# Designing a minibinder against a hydrophobin

This site on an Agaricomycetes hydrophobin posed a problem of grip. Much of it consisted of glycine, proline, alanine and polar residues in loops and short helices, with few large nonpolar side chains to bury and few charges to pair. The binder was a 69-residue minibinder. Every structure and binding outcome here came from computation, with nothing measured.

Target sequence: MKYATAFLTLAAILAASVSSAPLKTRDVDPSLIPSLGFTAGKNPTGTGDCDGSVNGPNGQPIKIPCSCPPPQDQFNQAFNANINAGHAINNPGIAVSCTAGDTRACLNAATVTLQNLHGPGVGCPQAATTFGAQAAALG

Starting binder: GSEEEFLNSEEYDKKEKEVFKAYEEYLRKRSKKSRRKFRRKLRKLLKRLSPKHRKMYEEYFPGFPVIPQ

All mutations were made in the binder. Each mutant was built on and compared with the template, the best design up to that point, beginning with the starting binder.

## 1. F20L+E24F

Editing the binder by F20L+E24F was predicted to make it bind far less strongly. In the template's helix 2, F20 lay against target I62, Q126 and T129, while E24 packed on target P125 and Q126 and hydrogen-bonded to the latter. The mutant could not be placed reliably. Leucine offers less surface than a ring and a phenylalanine side chain cannot hydrogen-bond, so either change could have been responsible.

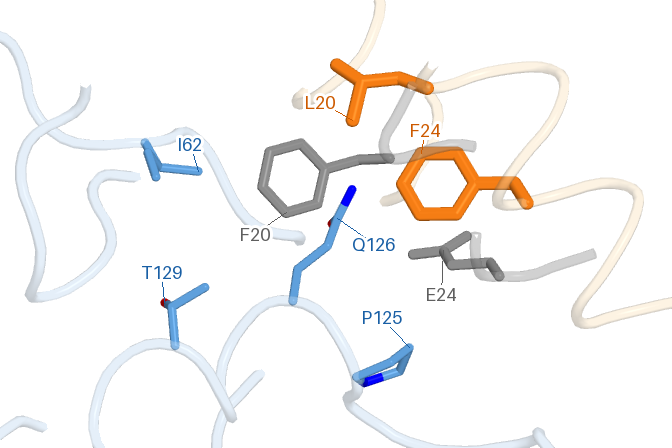
F20L+E24F laid onto the template's pose near target I62, P125, Q126 and T129, with old side chains gray, new ones orange and target residues blue. These views use one predicted model apiece and draw its polar contacts as dashes; the discussion ignores those that don't recur across predictions.

## 2. R30I+Y57F

The pair R30I+Y57F tended to worsen predicted binding sharply. Binder R30, in a loop, had only grazed target I94, and Y57 in helix 4 had rested on target P57. No dependable complex emerged. The old contacts explained little, since phenylalanine keeps the ring that suits a proline.

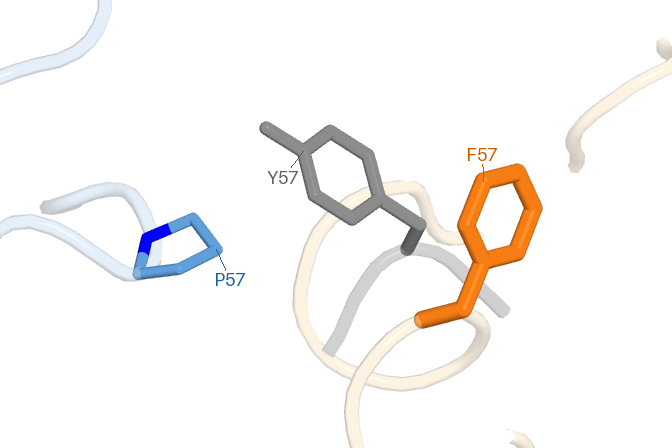
Y57F beside target P57, overlaid on the template's pose.

## 3. L27P+Y57W

With L27P+Y57W, binding was expected to decrease relative to the template. Binder L27 in helix 2 had packed against target Q115 and P125, and the mutant's position was uncertain. Proline lacks the backbone NH that a helix needs and may have distorted this one, though tryptophan could also have crowded target P57.

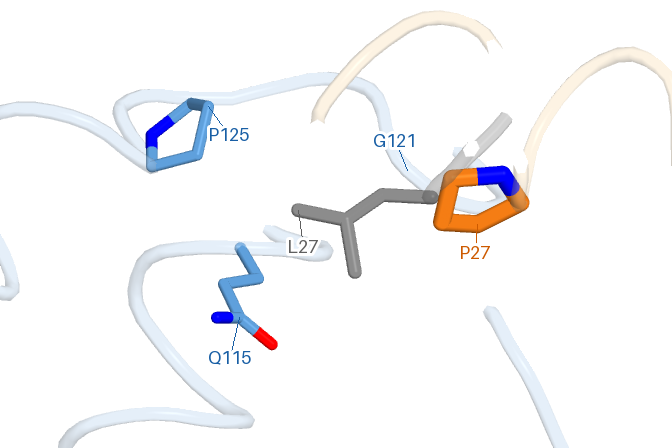
L27P superimposed on the template's pose, with target Q115, G121 and P125.

## 4. Y12M+Y60T

Edited by Y12M+Y60T, the binder was predicted to hold the target much more weakly. Y12 in helix 2 had touched target N58, and the loop residue Y60 had covered target V54, I62 and T129. Removing both rings left no trustworthy pose, and threonine was perhaps too short to span what Y60 had.

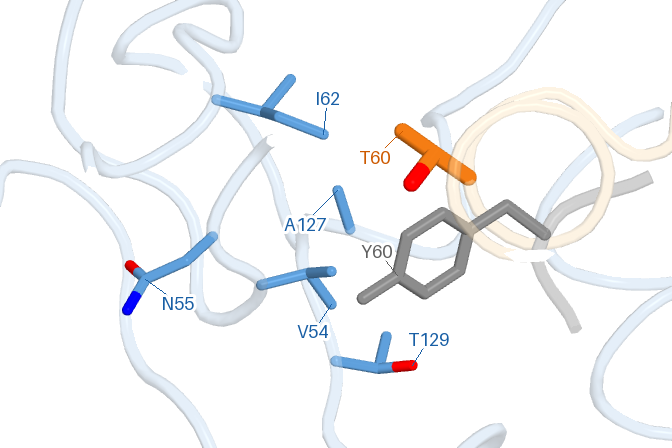
Y60T with target V54, N55, I62, A127 and T129.

## 5. Y23A+R28Y

The combination Y23A+R28Y greatly worsened modelled binding, and no clear docking was found. In helix 2, binder Y23 had hydrogen-bonded to target Q115, and R28 had lain along target G121 and V122. Alanine cannot make that bond, and a rigid ring may have fitted the target loop less well than a flexible chain.

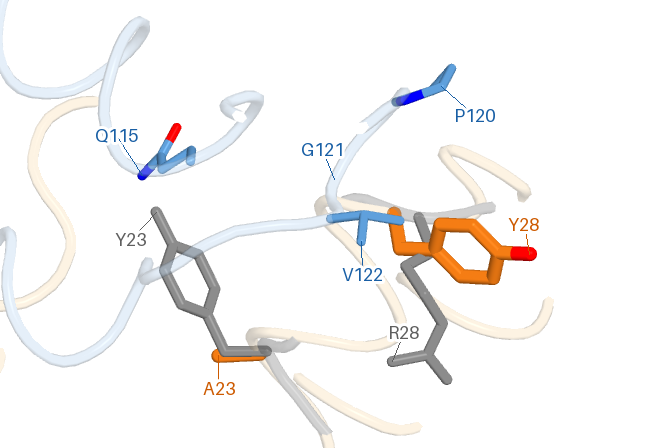
R28Y+Y23A set onto the template's pose, near target Q115, P120, G121 and V122.

## 6. R28L+E59S

For R28L+E59S, binding was expected to stay about level with the template, which was retained. Binder L28 only brushed target P120, G121 and V122, where arginine had packed on the last two. In the loop after helix 4, E59 had rested on target A136, whereas S59 barely reached G132 and A136. Neither original contact seemed essential.

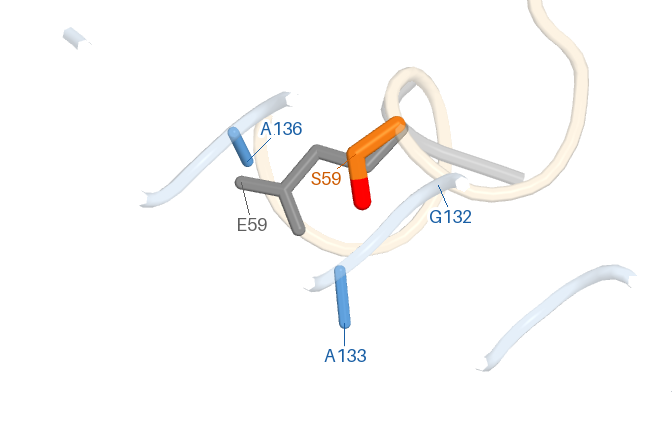
E59S next to target G132, A133 and A136.

## 7. Y12W+E24Q

After mutation by Y12W+E24Q, the binder was predicted to bind far less strongly and had no reliable pose. Tryptophan enlarged the ring that had met target N58. Glutamine kept the size of binder E24 but removed its charge, possibly weakening the hydrogen bond to target Q126. The two effects could not be separated.

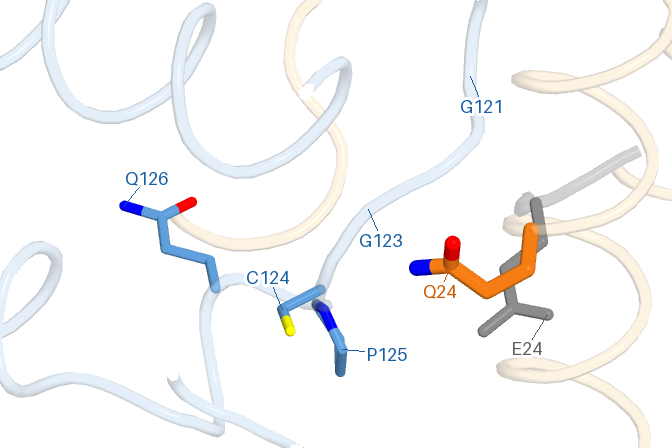
E24Q among target G121, G123, C124, P125 and Q126.

## 8. L7Q+R30K

The pair L7Q+R30K tended to worsen computed binding severely, leaving the placement unresolved. Binder L7 in helix 1 had packed on target P57 and N58. Putting a polar amide against the proline seemed the likelier cause, since lysine preserved the charge of R30, which had scarcely met target I94.

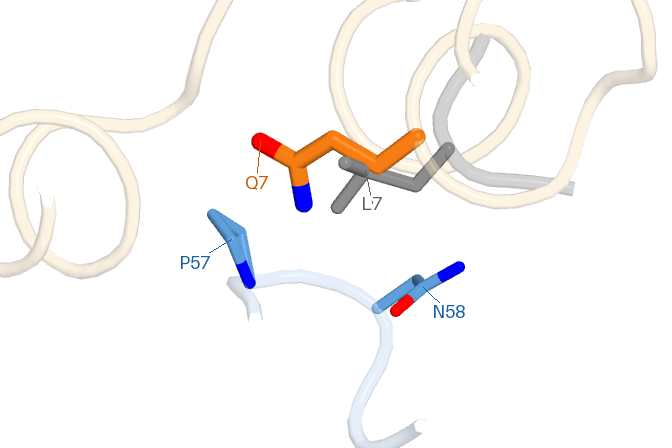
L7Q overlaid on the template's pose beside target P57 and N58.

## 9. K17D+E59A

With K17D+E59A, binding was expected to remain roughly level, and the template was unchanged. Binder K17 in helix 2 had formed a salt bridge with target D49, while the short, acidic D17 made no lasting contact. A59 packed on target G132 in place of A136. The salt bridge appeared dispensable, unless the alanine had offset its loss.

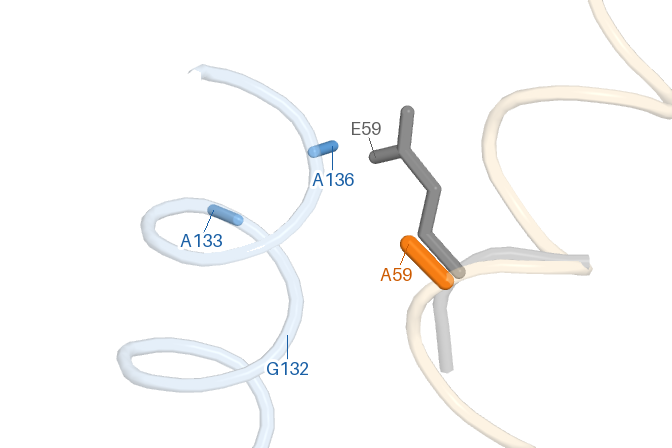
E59A with target G132, A133 and A136.

## 10. L7F+E59L

Editing by L7F+E59L was predicted to weaken binding greatly, and the complex was poorly defined. Binder position 59 had tolerated serine and alanine, so suspicion fell on the bulkier ring replacing L7 against target P57 and N58. A poor fit of branched leucine near target A136 remained possible.

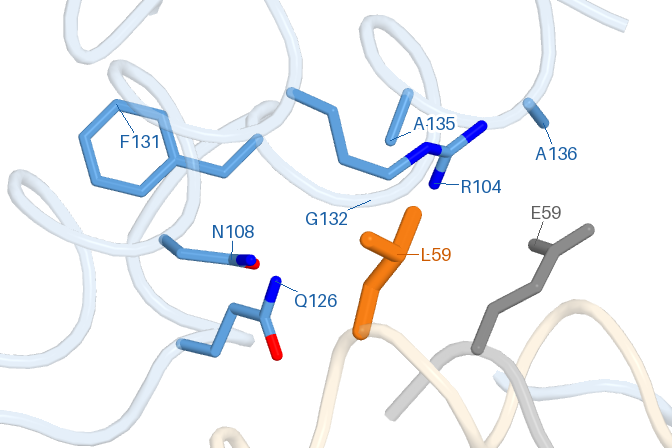
E59L with target R104, N108, Q126, F131, G132, A135 and A136.

## 11. Y12R+L27P

The combination Y12R+L27P made predicted binding much worse, with no convincing pose. A charged chain replaced the binder's ring beside target N58, and proline again replaced the leucine that had packed on target Q115 and P125. Disruption of helix 2 was plausible, but was not tested alone.

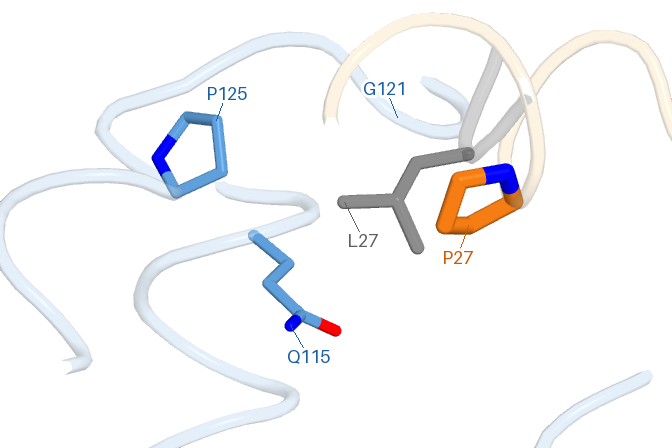
L27P laid onto the template's pose near target Q115, G121 and P125.

## 12. F20L+H53M

For F20L+H53M, binding was expected to fall far below the template's, and the mutant found no dependable placement. Binder H53 in helix 4 had packed its ring on target P57. This second setback with F20L suggested that leucine could not bridge target I62, Q126 and T129, although losing the histidine may also have mattered.

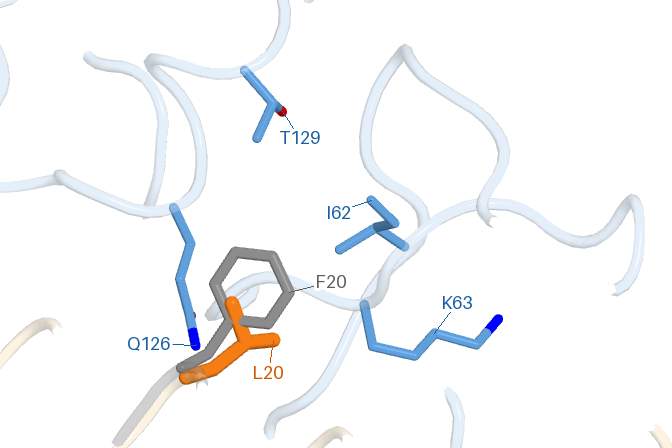
F20L superimposed on the template's pose, with target I62, K63, Q126 and T129.

## 13. Y12F+E59Y

Edited by Y12F+E59Y, the binder was predicted to bind more strongly, and this mutant became the template. F12 packed on target P57 as well as N58. Y59 spread across target G132, A135 and A136, where glutamate had met only A136. Elsewhere, binder D13 gained a hydrogen bond to target N58, and Y60 lost its contact with target I62.

Glycine and alanine leave a helix surface open enough for a flat ring, which may explain the wider reach of Y59. F12 kept the original ring size, unlike the earlier substitutions there, and shed only a hydroxyl. Neither mutation could be credited alone.

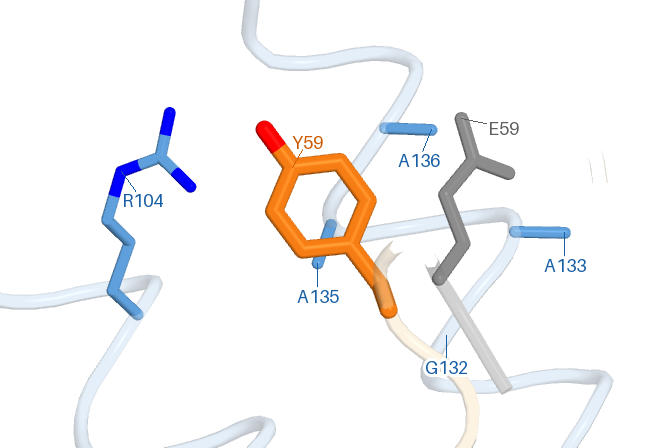
E59Y with target R104, G132, A133, A135 and A136.

## 14. L27Q+Y60L

The pair L27Q+Y60L tended to worsen predicted binding sharply against the new template, with no reliable docking. Glutamine put a polar group where binder L27 had met target Q115 and P125. Leucine removed the Y60 ring, which by then lay on target V54, T129 and G132. Both changes plausibly cost packing.

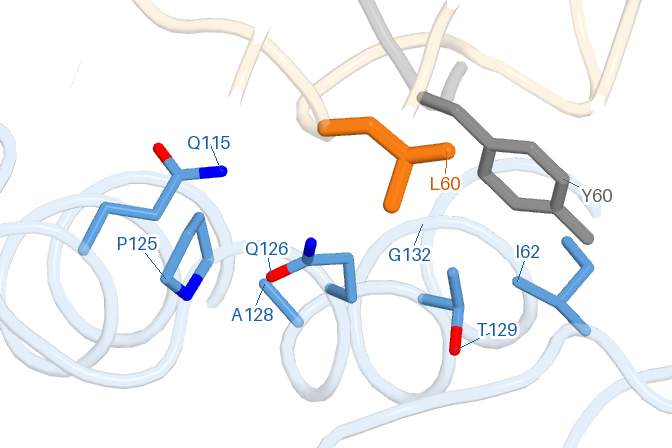
Y60L with target I62, Q115, P125, Q126, A128, T129 and G132.

## 15. R28Y+L49R

With R28Y+L49R, binding was expected to drop steeply, and the pose became uncertain. Binder R28 had only skimmed target P120 and G121 in this template, as the loop residue L49 had target P57. Such light contacts did not explain the result. Tyrosine may again have been awkward at 28, or arginine may have unsettled the binder's fold.

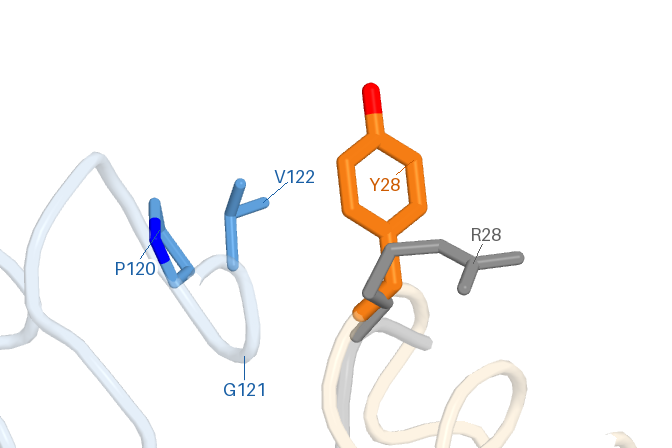
R28Y overlaid on the template's pose near target P120, G121 and V122.

## 16. E24I+L27V

After mutation by E24I+L27V, the binder was predicted to bind much less strongly and could not be positioned with confidence. Isoleucine could not keep the hydrogen bond from E24 to target Q126, and valine had less reach than L27 toward target Q115 and P125. Both are also beta-branched, which may have destabilized helix 2.

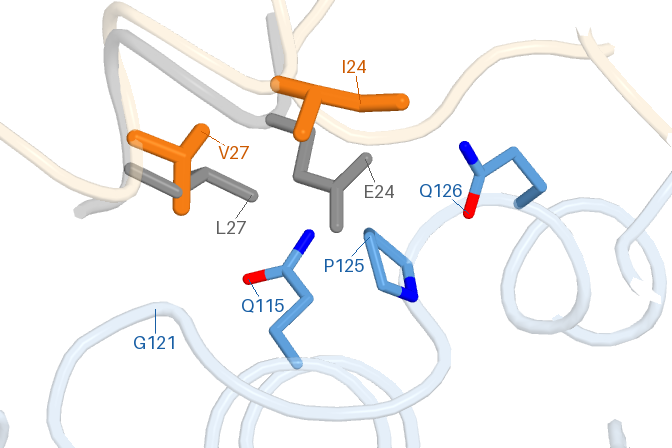
L27V+E24I set onto the template's pose, with target Q115, G121, P125 and Q126.

## 17. K17R+I67F

The combination K17R+I67F greatly improved predicted binding and was carried forward. Binder R17 kept the salt bridge with target D49, and its guanidinium group may have paired better with the carboxylate. Loop position 67 made no steady target contact as either residue. The contacts did not explain so large a gain, especially as the bridge had seemed dispensable in mutant 9, and an indirect effect of F67 remained possible.

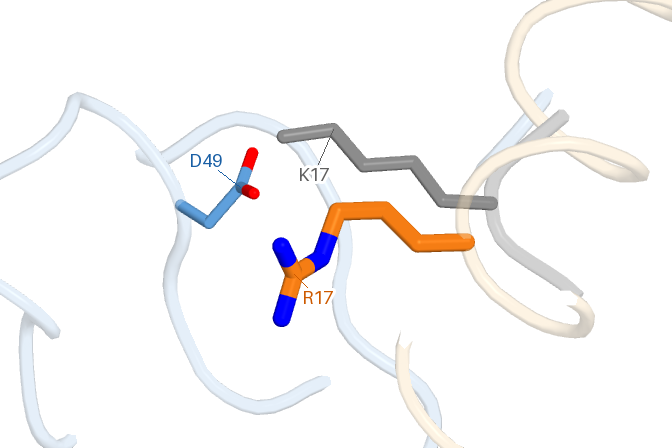
K17R beside target D49.

## What the predictions favored

The best design carried Y12F+K17R+E59Y+I67F. It had a confidently modelled interface and was predicted to bind far better than the starting binder.

Final binder: GSEEEFLNSEEFDKKEREVFKAYEEYLRKRSKKSRRKFRRKLRKLLKRLSPKHRKMYEYYFPGFPVFPQ

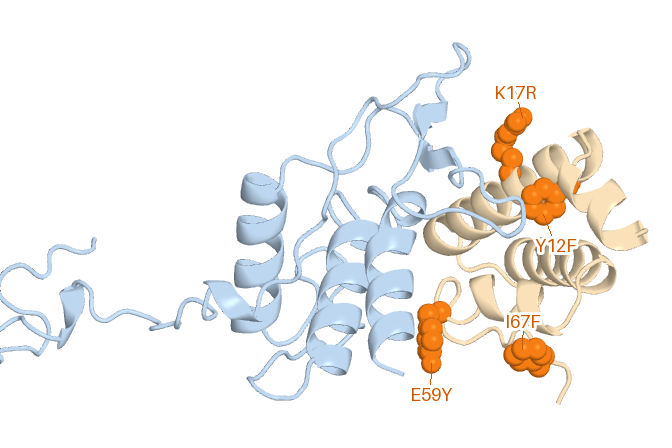
The whole final complex, with the target pale blue, the binder pale orange and the side chains that differ from the start as orange spheres.

Because mutations came in pairs, preferences at single positions remained inferences. The predictions favored broad packing over this target's small residues. Binder L7, F12, H53, M56 and Y57 surrounded target P57 with rings and nonpolar chains, and D13 hydrogen-bonded to the neighboring target N58. Binder F20 spanned target I62, Q126 and T129, while L27 covered target Q115 and P125. Tyrosines at binder positions 59 and 60 lay along the target helix from T129 to A136.

Among polar contacts, the models favored glutamate at binder position 24 for target Q126 and arginine at 17 for target D49. The latter arrived with F67, so the two were best kept together.

The changes to avoid, on these predictions, were shrinking the aromatics at binder positions 20 and 60, replacing L7, E24 or L27, putting proline in helix 2, and using tyrosine at 28. Mutants with anything but phenylalanine or tyrosine at 12, or with a substitute for Y23, R30, L49, H53 or Y57, also fared worse. Positions 17, 28 and 59 showed the most tolerance for change.